# Tuning a minibinder against GreA

The target is bacterial transcription elongation factor GreA: MTNQTVYLTPEGQQGLEEQLSQLMIQRREITKRIQEEREFGAFAEGGDFDEAKNELAFVEGRIRSIQQQLRNAVVVKEHTTRMVGLGSHVVVKRSDGSEGTYTIVGSPEANPREGRISNESPIGHALVGKGVGDEVSVEVPAGTLSLTVLEIT

The starting design is a helical minibinder of 92 residues: MPSREEFREELEDLLEDNVLDYYFMGPKELHFELFMIILRLIRILRKYGRREDAREIREKYFDYYKLKAMSEGELYELYREFYRIMKDLIAE

Backbone model:
Amino acid sequence: MTNQTVYLTPEGQQGLEEQLSQLMIQRREITKRIQEEREFGAFAEGGDFDEAKNELAFVEGRIRSIQQQLRNAVVVKEHTTRMVGLGSHVVVKRSDGSEGTYTIVGSPEANPREGRISNESPIGHALVGKGVGDEVSVEVPAGTLSLTVLEIT
Amino acid sequence: MPSREEFREELEDLLEDNVLDYYFMGPKELHFELFMIILRLIRILRKYGRREDAREIREKYFDYYKLKAMSEGELYELYREFYRIMKDLIAE
């Protein structure tokens, strides 16, 4: 994934930079714990040590991924309101009648709890290219998720 | 020992994250998010005295490089598996 263009909002780029800073702190902390185990046997039996090594691999992998994404980033500041695309703010009506608001973003900046959904996710991919009034249905483990596009800004 | 209600609440929060990741995250980042779900489940199980369950989850699932190597379909199936695991724990 080393040379793919990554499309980000300005907020997404800033978020990745902040996440990278936090991960570098975590890497230092985990590395210190692993070194203490090698010197003093501070961990309980091998399971805790293996767990720390897995965490370090994860953190280092995430750091490399974010650095690559930032190097390949194209910041998208403008988008059409004619159809759903990267950067769109989409108001949908769910099958239960409630409304939801999503921002369509690149995968690195997705944060579902804050309403930012990936254009490559099951729901995001189904929404991209849709216009106001269109309905989206996605088959998922919990059943069929249906959304109707109410507004695109 | 922390309360059963607190245990259920933490599992329900993690279950919500599992569902949200499944629907709204792209496949390219999914192995990172799934690794965090697995780690959080292990930590919750340990915190609430479920040491055997935590060990089983760790031994079976907690392997970053295995997750990194999984296909999109394999990652989504693992999300479904963890959905069921957490639902079963909540129902106890």

The site has two main patches. The binder's first helix meets a loop-rich region of GreA containing Pro112, Arg113, Ser121, Ile123 and Val140. Its second helix lies against a target helix, where Phe58 offers a nonpolar surface among the charges of Glu51, Glu55 and Arg62.

All structures and binding changes here are computed by a model, not measured. Each mutant is built from and compared with the best design so far, called the template. Edited residues always belong to the binder.

## 1. Phe32Asn, Phe35Ile, Tyr65Phe

Phe32 rests against target Phe58, Gly61, Arg62 and Ser65. Phe35 covers target Asn54, Glu55 and Phe58, and Tyr65 touches target Ala57.

The mutant ranks far worse. The model cannot place it reliably, so there are no new contacts to read. Removing both rings around target Phe58 is a plausible cause.

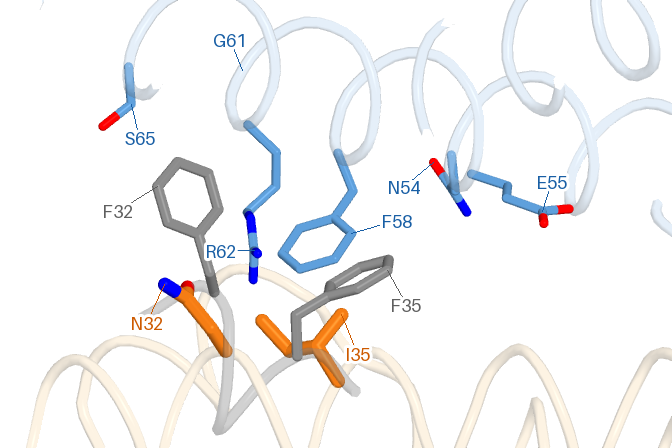
Phe32Asn and Phe35Ile near target Asn54, Phe58 and Arg62, with old side chains gray, new ones orange and target residues blue. Only one of the repeated predictions is pictured each time, with dashes for its possible hydrogen bonds; the text counts only contacts that most of the models share.

## 2. Tyr22Glu, Arg46His

Tyr22 lies over target Val140 and Pro141, while Arg46 forms a salt bridge with target Glu51.

Predicted affinity decreases. Glu22 only grazes target Pro141, and His46 makes no lasting contact. Either edit could be responsible: a carboxylate suits a nonpolar patch poorly, and histidine is shorter than arginine and mostly neutral.

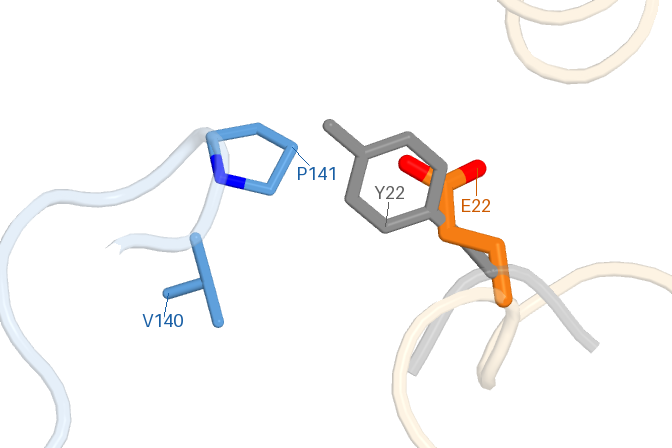
Tyr22Glu beside target Val140 and Pro141.

## 3. Tyr23Trp, Tyr64Arg

Tyr23 hydrogen-bonds through its backbone to target Ser121 and Ile123, and nestles against target Ile123, Val140 and Leu145. Tyr64 makes a backbone hydrogen bond to target Asn54 and covers target Ala57 and Phe58.

This pair ranks far worse. Trp23 keeps the backbone bonds but trades target Leu145 for Pro122 and Pro141, and Arg64 stays beside the same target residues. Binder Asp13 and Glu16 lose their salt bridges to target Arg113, perhaps because the larger indole displaces the first helix.

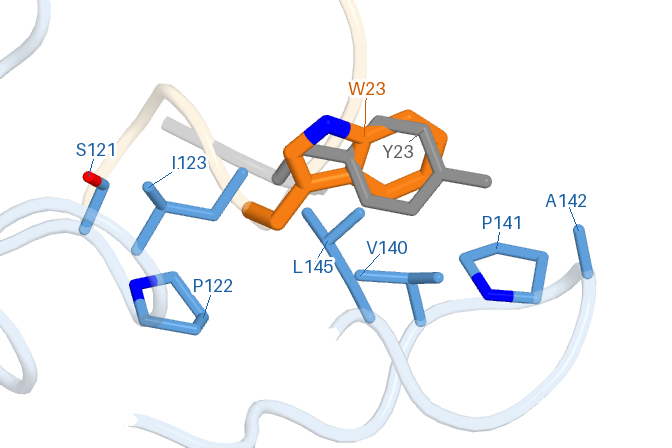
Tyr23Trp among target Pro122, Ile123, Val140 and Leu145.

## 4. Gly26Tyr, Leu39Arg

Gly26 sits in a loop, brushing target Ser107, Ser118, Glu120 and Ser121. Leu39, on the second helix, leans against target Glu55.

Predicted affinity increases, and this becomes the template. Tyr26 contacts target Ser107 and hydrogen-bonds to target Glu120. Arg39 only skims target Glu55 and Phe58, though a positive charge should suit that acidic stretch. New salt bridges also join binder Glu33 to target Arg62 and binder Arg58 to target Glu51, so the gain has several possible sources.

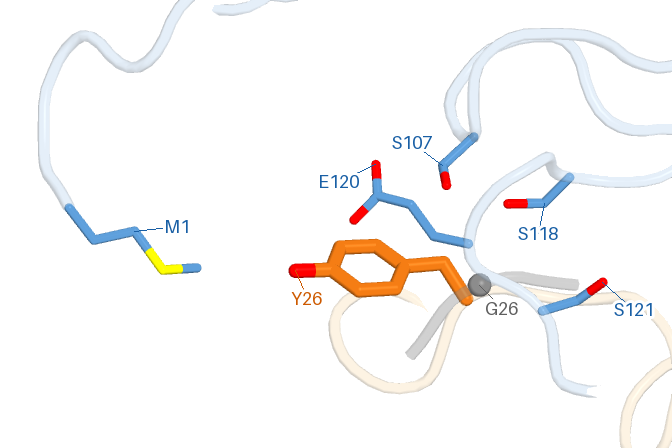
Gly26Tyr near target Ser107, Ser118, Glu120 and Ser121.

## 5. Asp13Glu, Arg39Val

Asp13 holds target Arg113 through a salt bridge and a backbone hydrogen bond. Arg39 sits loosely by target Glu55 and Phe58.

The result is a large decrease in predicted affinity. Neither new residue keeps hold of the target, and binder Arg43 loses its bridge to target Glu55. Glutamate preserves the charge at 13, so side-chain length may matter there, although removing the charge at 39 could also explain the drop.

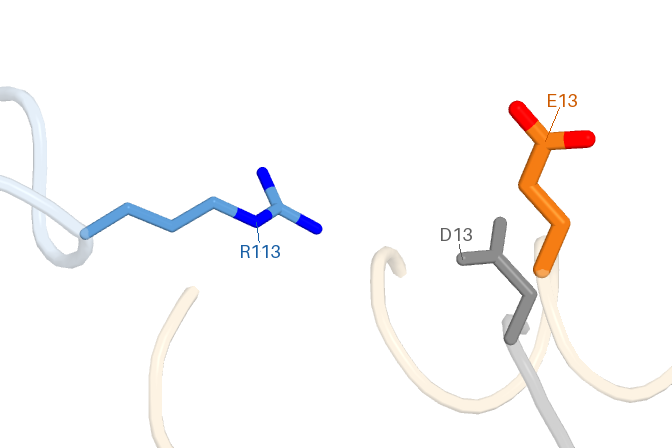
Asp13Glu beside target Arg113.

## 6. Met25Val, Tyr26Gly, Lys28Glu

Met25 touches target Ala110 and Pro112, Tyr26 engages target Ser107 and Glu120, and Lys28 has no consistent partner in this template.

The mutant ranks better, and all three edits carry forward. Val25 retains target Pro112, while the restored Gly26 gives up the tyrosine's hydrogen bond. Binder Pro27 regains target Glu120 and binder Glu29 regains target Ser107, suggesting that a slimmer loop seats more easily. Tyr26 is evidently dispensable, which hints that Arg39 contributes to the earlier gain.

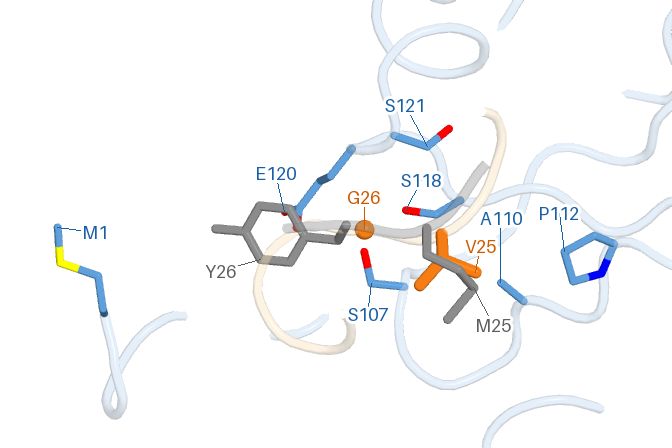
Met25Val and Tyr26Gly near target Ser107, Ala110, Pro112 and Glu120.

## 7. Tyr23Ala, Arg58Lys, Tyr76Arg

Tyr23 fills the space by target Ile123, Val140 and Leu145. Arg58 pairs with target Glu51, and Tyr76 rests on target Pro122.

Predicted affinity increases, giving a new template. Ala23 loses the ring's contacts but keeps both backbone hydrogen bonds, and Lys58 and Arg76 inherit their predecessors' partners. Binder Val19 now reaches target Val140 and Ala142. Less bulk at 23 may let the first helix settle closer, though that edit is not tested alone.

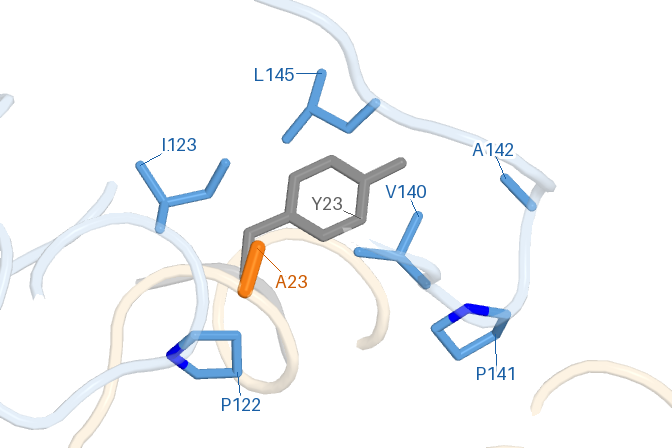
Tyr23Ala facing target Ile123, Val140, Ala142 and Leu145.

## 8. Ala23Val, Phe32Tyr

Ala23 meets target Ser121 and Ile123 through its backbone. Phe32 lies across target Phe58, Gly61, Arg62 and Ser65.

Together these edits rank worse. Val23 picks up target Ile123, Val140 and Leu145, and Tyr32 adds a hydrogen bond to the backbone of target Gly61. However, binder Val19 loses target Val140 and Ala142, and binder Tyr64 loses target Gly61. The added atoms appear to gain contacts at their neighbors' expense.

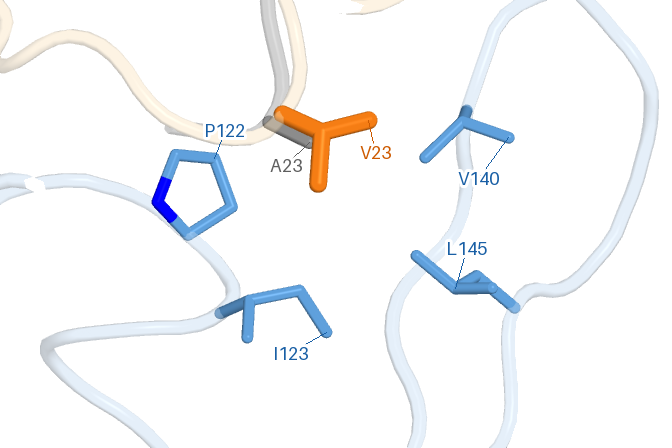
Ala23Val beside target Ile123, Val140 and Leu145.

## 9. Asp21Glu, Phe35Gln, Tyr64Glu

Asp21 has only marginal contact with target Pro112. Phe35 covers target Asn54, Glu55 and Phe58, while Tyr64 bonds to target Asn54 and lies over target Ala57, Phe58 and Gly61.

Predicted affinity decreases. Gln35 keeps only target Phe58, Glu64 nearly disengages, and Glu21 stays peripheral. Binder Arg39 also swaps the salt bridge it has by now formed with target Glu55 for a bond to the backbone of target Asn54. Flexible polar side chains probably cover this helix less well than rings.

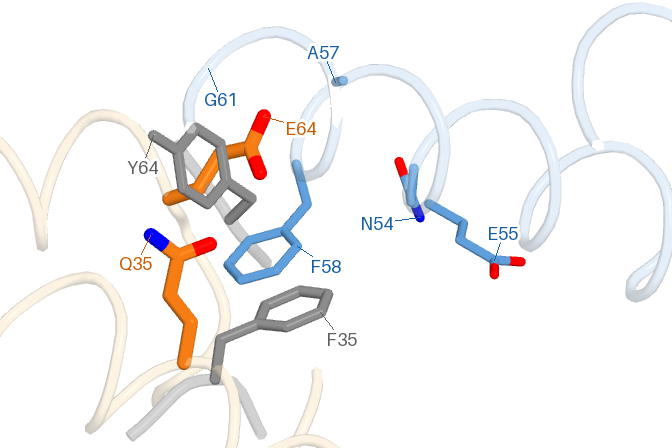
Tyr64Glu and Phe35Gln along target Asn54, Glu55, Ala57 and Phe58.

## 10. Asp17Glu, Phe32Arg, Tyr79Lys

Asp17 pairs with target Arg113, Phe32 occupies its patch by target Phe58 and Gly61, and Tyr79 grazes target Pro141.

This mutant ranks far worse. Arg32 loses target Gly61 and Ser65 and brings a positive charge close to target Arg62, making repulsion a likely factor. Glu17 keeps its bridge to target Arg113, but binder Asp13 and Glu16 lose theirs. Lys79 remains at the fringe.

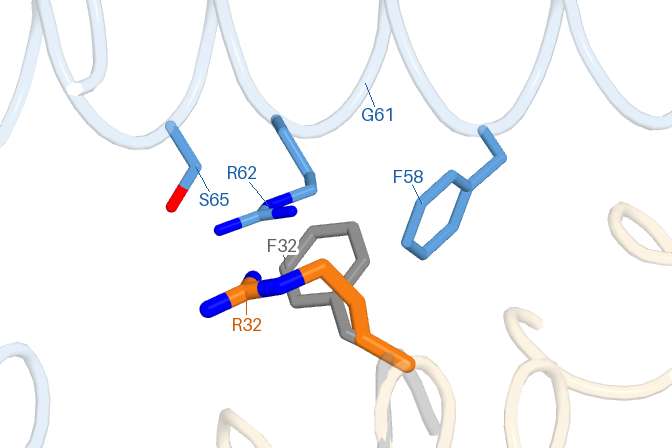
Phe32Arg near target Phe58, Gly61, Arg62 and Ser65.

## 11. Asp17Pro, Phe32Leu, Lys58Leu

Asp17 and Lys58 form salt bridges with target Arg113 and Glu51, respectively. Phe32 spans the target helix from Phe58 to Ser65.

Predicted affinity decreases sharply. Both bridges disappear, as does binder Asp13's grip on target Arg113, and proline may distort the first helix. Leu32 reaches only target Phe58 and Arg62, suggesting that a smaller hydrophobe cannot stand in for the ring.

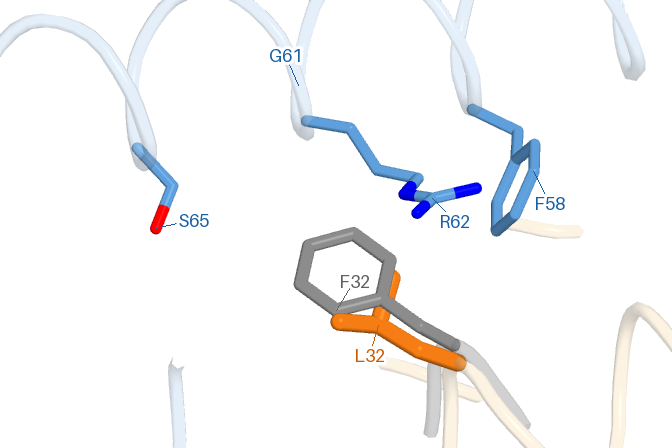
Phe32Leu with target Phe58, Gly61, Arg62 and Ser65.

## 12. Ala23Gly, Gly26Gln, Phe35Tyr

Ala23 bonds to target Ser121 and Ile123, Gly26 hovers near target Ser107 and Glu120, and Phe35 contacts target Asn54, Glu55 and Phe58.

The combination ranks far worse. Gln26 gains a hydrogen bond to the backbone of target Ser107, but Gly23 loses its bond to target Ser121 and Tyr35 loses target Glu55. Binder Glu16 also releases target Arg113. Glycine may loosen the end of the first helix, while glutamine may shift the adjoining loop.

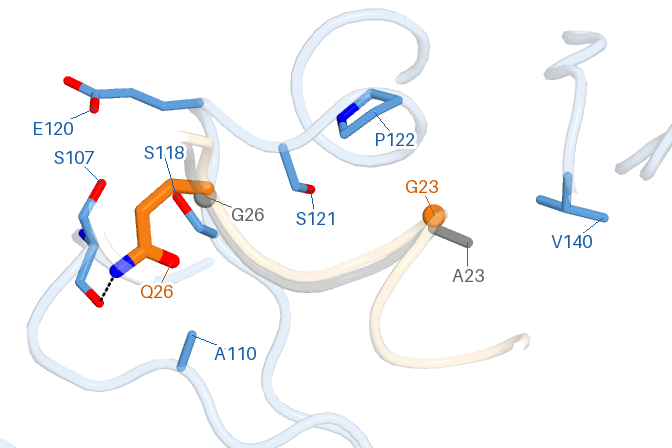
Gly26Gln and Ala23Gly near target Ser107, Ser118, Glu120 and Ser121.

## 13. Asn18Leu, Arg39Lys

Asn18 is just within reach of target Pro141, and Arg39 forms a salt bridge with target Glu55.

Predicted affinity is essentially unchanged, so the template stays. Leu18 remains marginal and Lys39 preserves the bridge, although binder Phe35 loses contact with target Glu55. Either positive side chain seems to serve at 39.

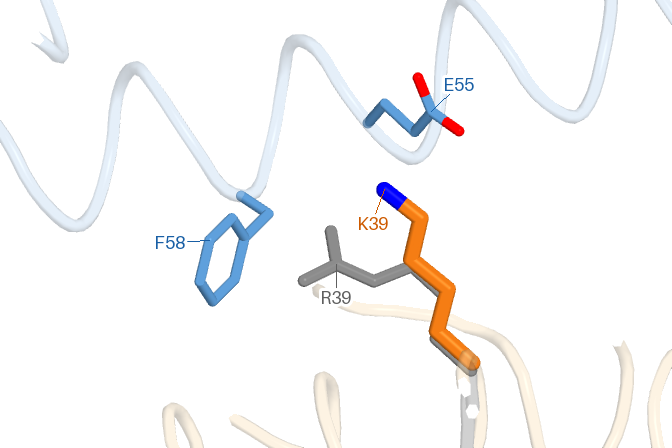
Arg39Lys beside target Glu55 and Phe58.

## 14. Leu20Val, Arg39Asn

Leu20 presses against target Pro112 and Arg113, while Arg39 pairs with target Glu55.

Here predicted affinity decreases steeply. Val20 reaches only target Pro112, Asn39 makes no salt bridge, and binder Asp13 loses its bonds to target Arg113. Shortening both side chains probably weakens both patches at once.

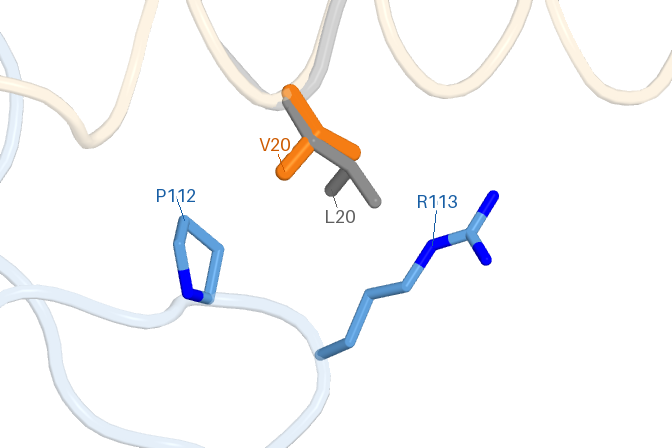
Leu20Val next to target Pro112 and Arg113.

## 15. Val25Gln, Pro27Asn, Phe62Ala

Val25 touches target Pro112, Pro27 rests against target Glu120, and the backbone of Phe62 hydrogen-bonds to target Asn54.

The mutant ranks far worse. Gln25 retains its contact, but Asn27 disengages and Ala62 loses the hydrogen bond. Proline near the start of the second helix and phenylalanine in its loop may help hold the backbone in shape.

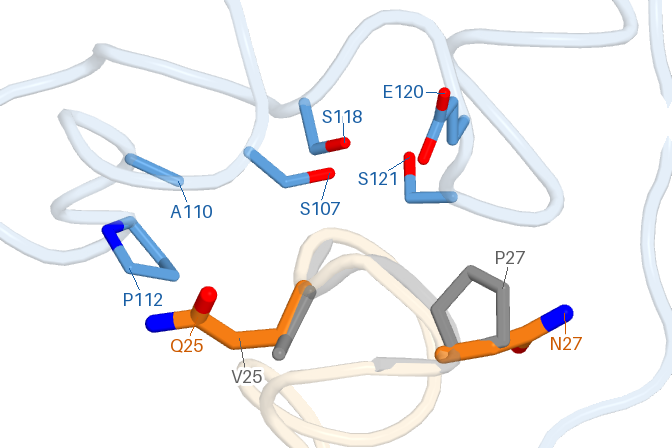
Val25Gln and Pro27Asn near target Pro112 and Glu120.

## 16. Asp17Gly, Leu20Met, Asp63Lys

Asp17 bridges to target Arg113, Leu20 covers target Pro112 and Arg113, and Asp63 lightly brushes target Asn54.

These edits rank worse. Met20 keeps leucine's partners and Lys63 stays peripheral, but Gly17 cannot form the salt bridge, and binder Glu16 loses its own. A weaker acidic cluster around target Arg113 is the likeliest explanation.

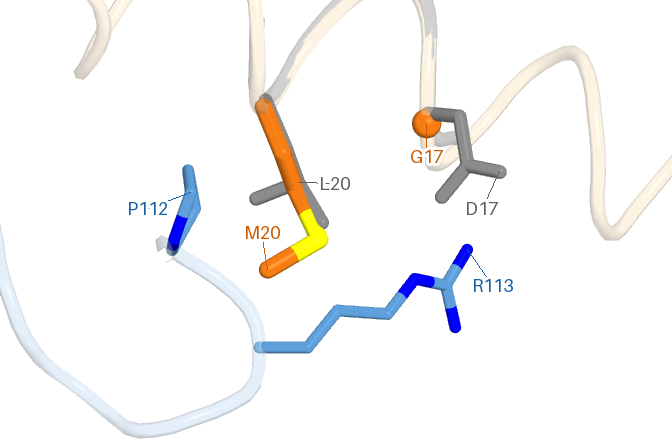
Leu20Met and Asp17Gly beside target Pro112 and Arg113.

## The final design

Mutant 7 is the overall best and ranks far better than the start. It carries Tyr23Ala, Met25Val, Lys28Glu, Leu39Arg, Arg58Lys and Tyr76Arg, with position 26 back at glycine.

Its sequence is: MPSREEFREELEDLLEDNVLDYAFVGPEELHFELFMIIRRLIRILRKYGRREDAREIKEKYFDYYKLKAMSEGELRELYREFYRIMKDLIAE

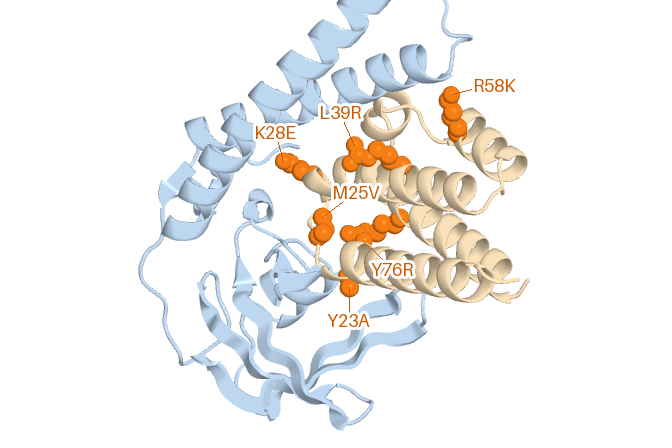
The final complex, with the target pale blue, the binder pale orange and side chains that differ from the start as orange spheres.

## What GreA wants from a binder

Every mutant combines edits, so preferences at single positions are inferences.

Along the target helix, the predictions favor aromatic cover around target Phe58, supplied by binder Phe32, Phe35 and Tyr64. Every mutant replacing one of these ranks worse, even when the swap is phenylalanine to tyrosine. Arginine or lysine at binder 39 and 58, together with binder Arg46, complements target Glu55 and Glu51.

At the loop-rich patch, the predictions favor binder Asp13, Glu16 and Asp17 around target Arg113, with binder Leu20 alongside. Binder Val19 and Tyr22 cover the nonpolar surface around target Val140. Binder Phe24, never edited, supplies both ring contacts and backbone hydrogen bonds. Alanine fares best at binder 23, followed in the chain by a compact Val25, Gly26 and Pro27 turn.

The predictions disfavor a positive charge at binder 32, short neutral residues at 39, and glycine or proline within the first helix. Extra contacts are not enough to raise predicted affinity: several mutants gain them locally while losing others, often at target Arg113, and rank worse.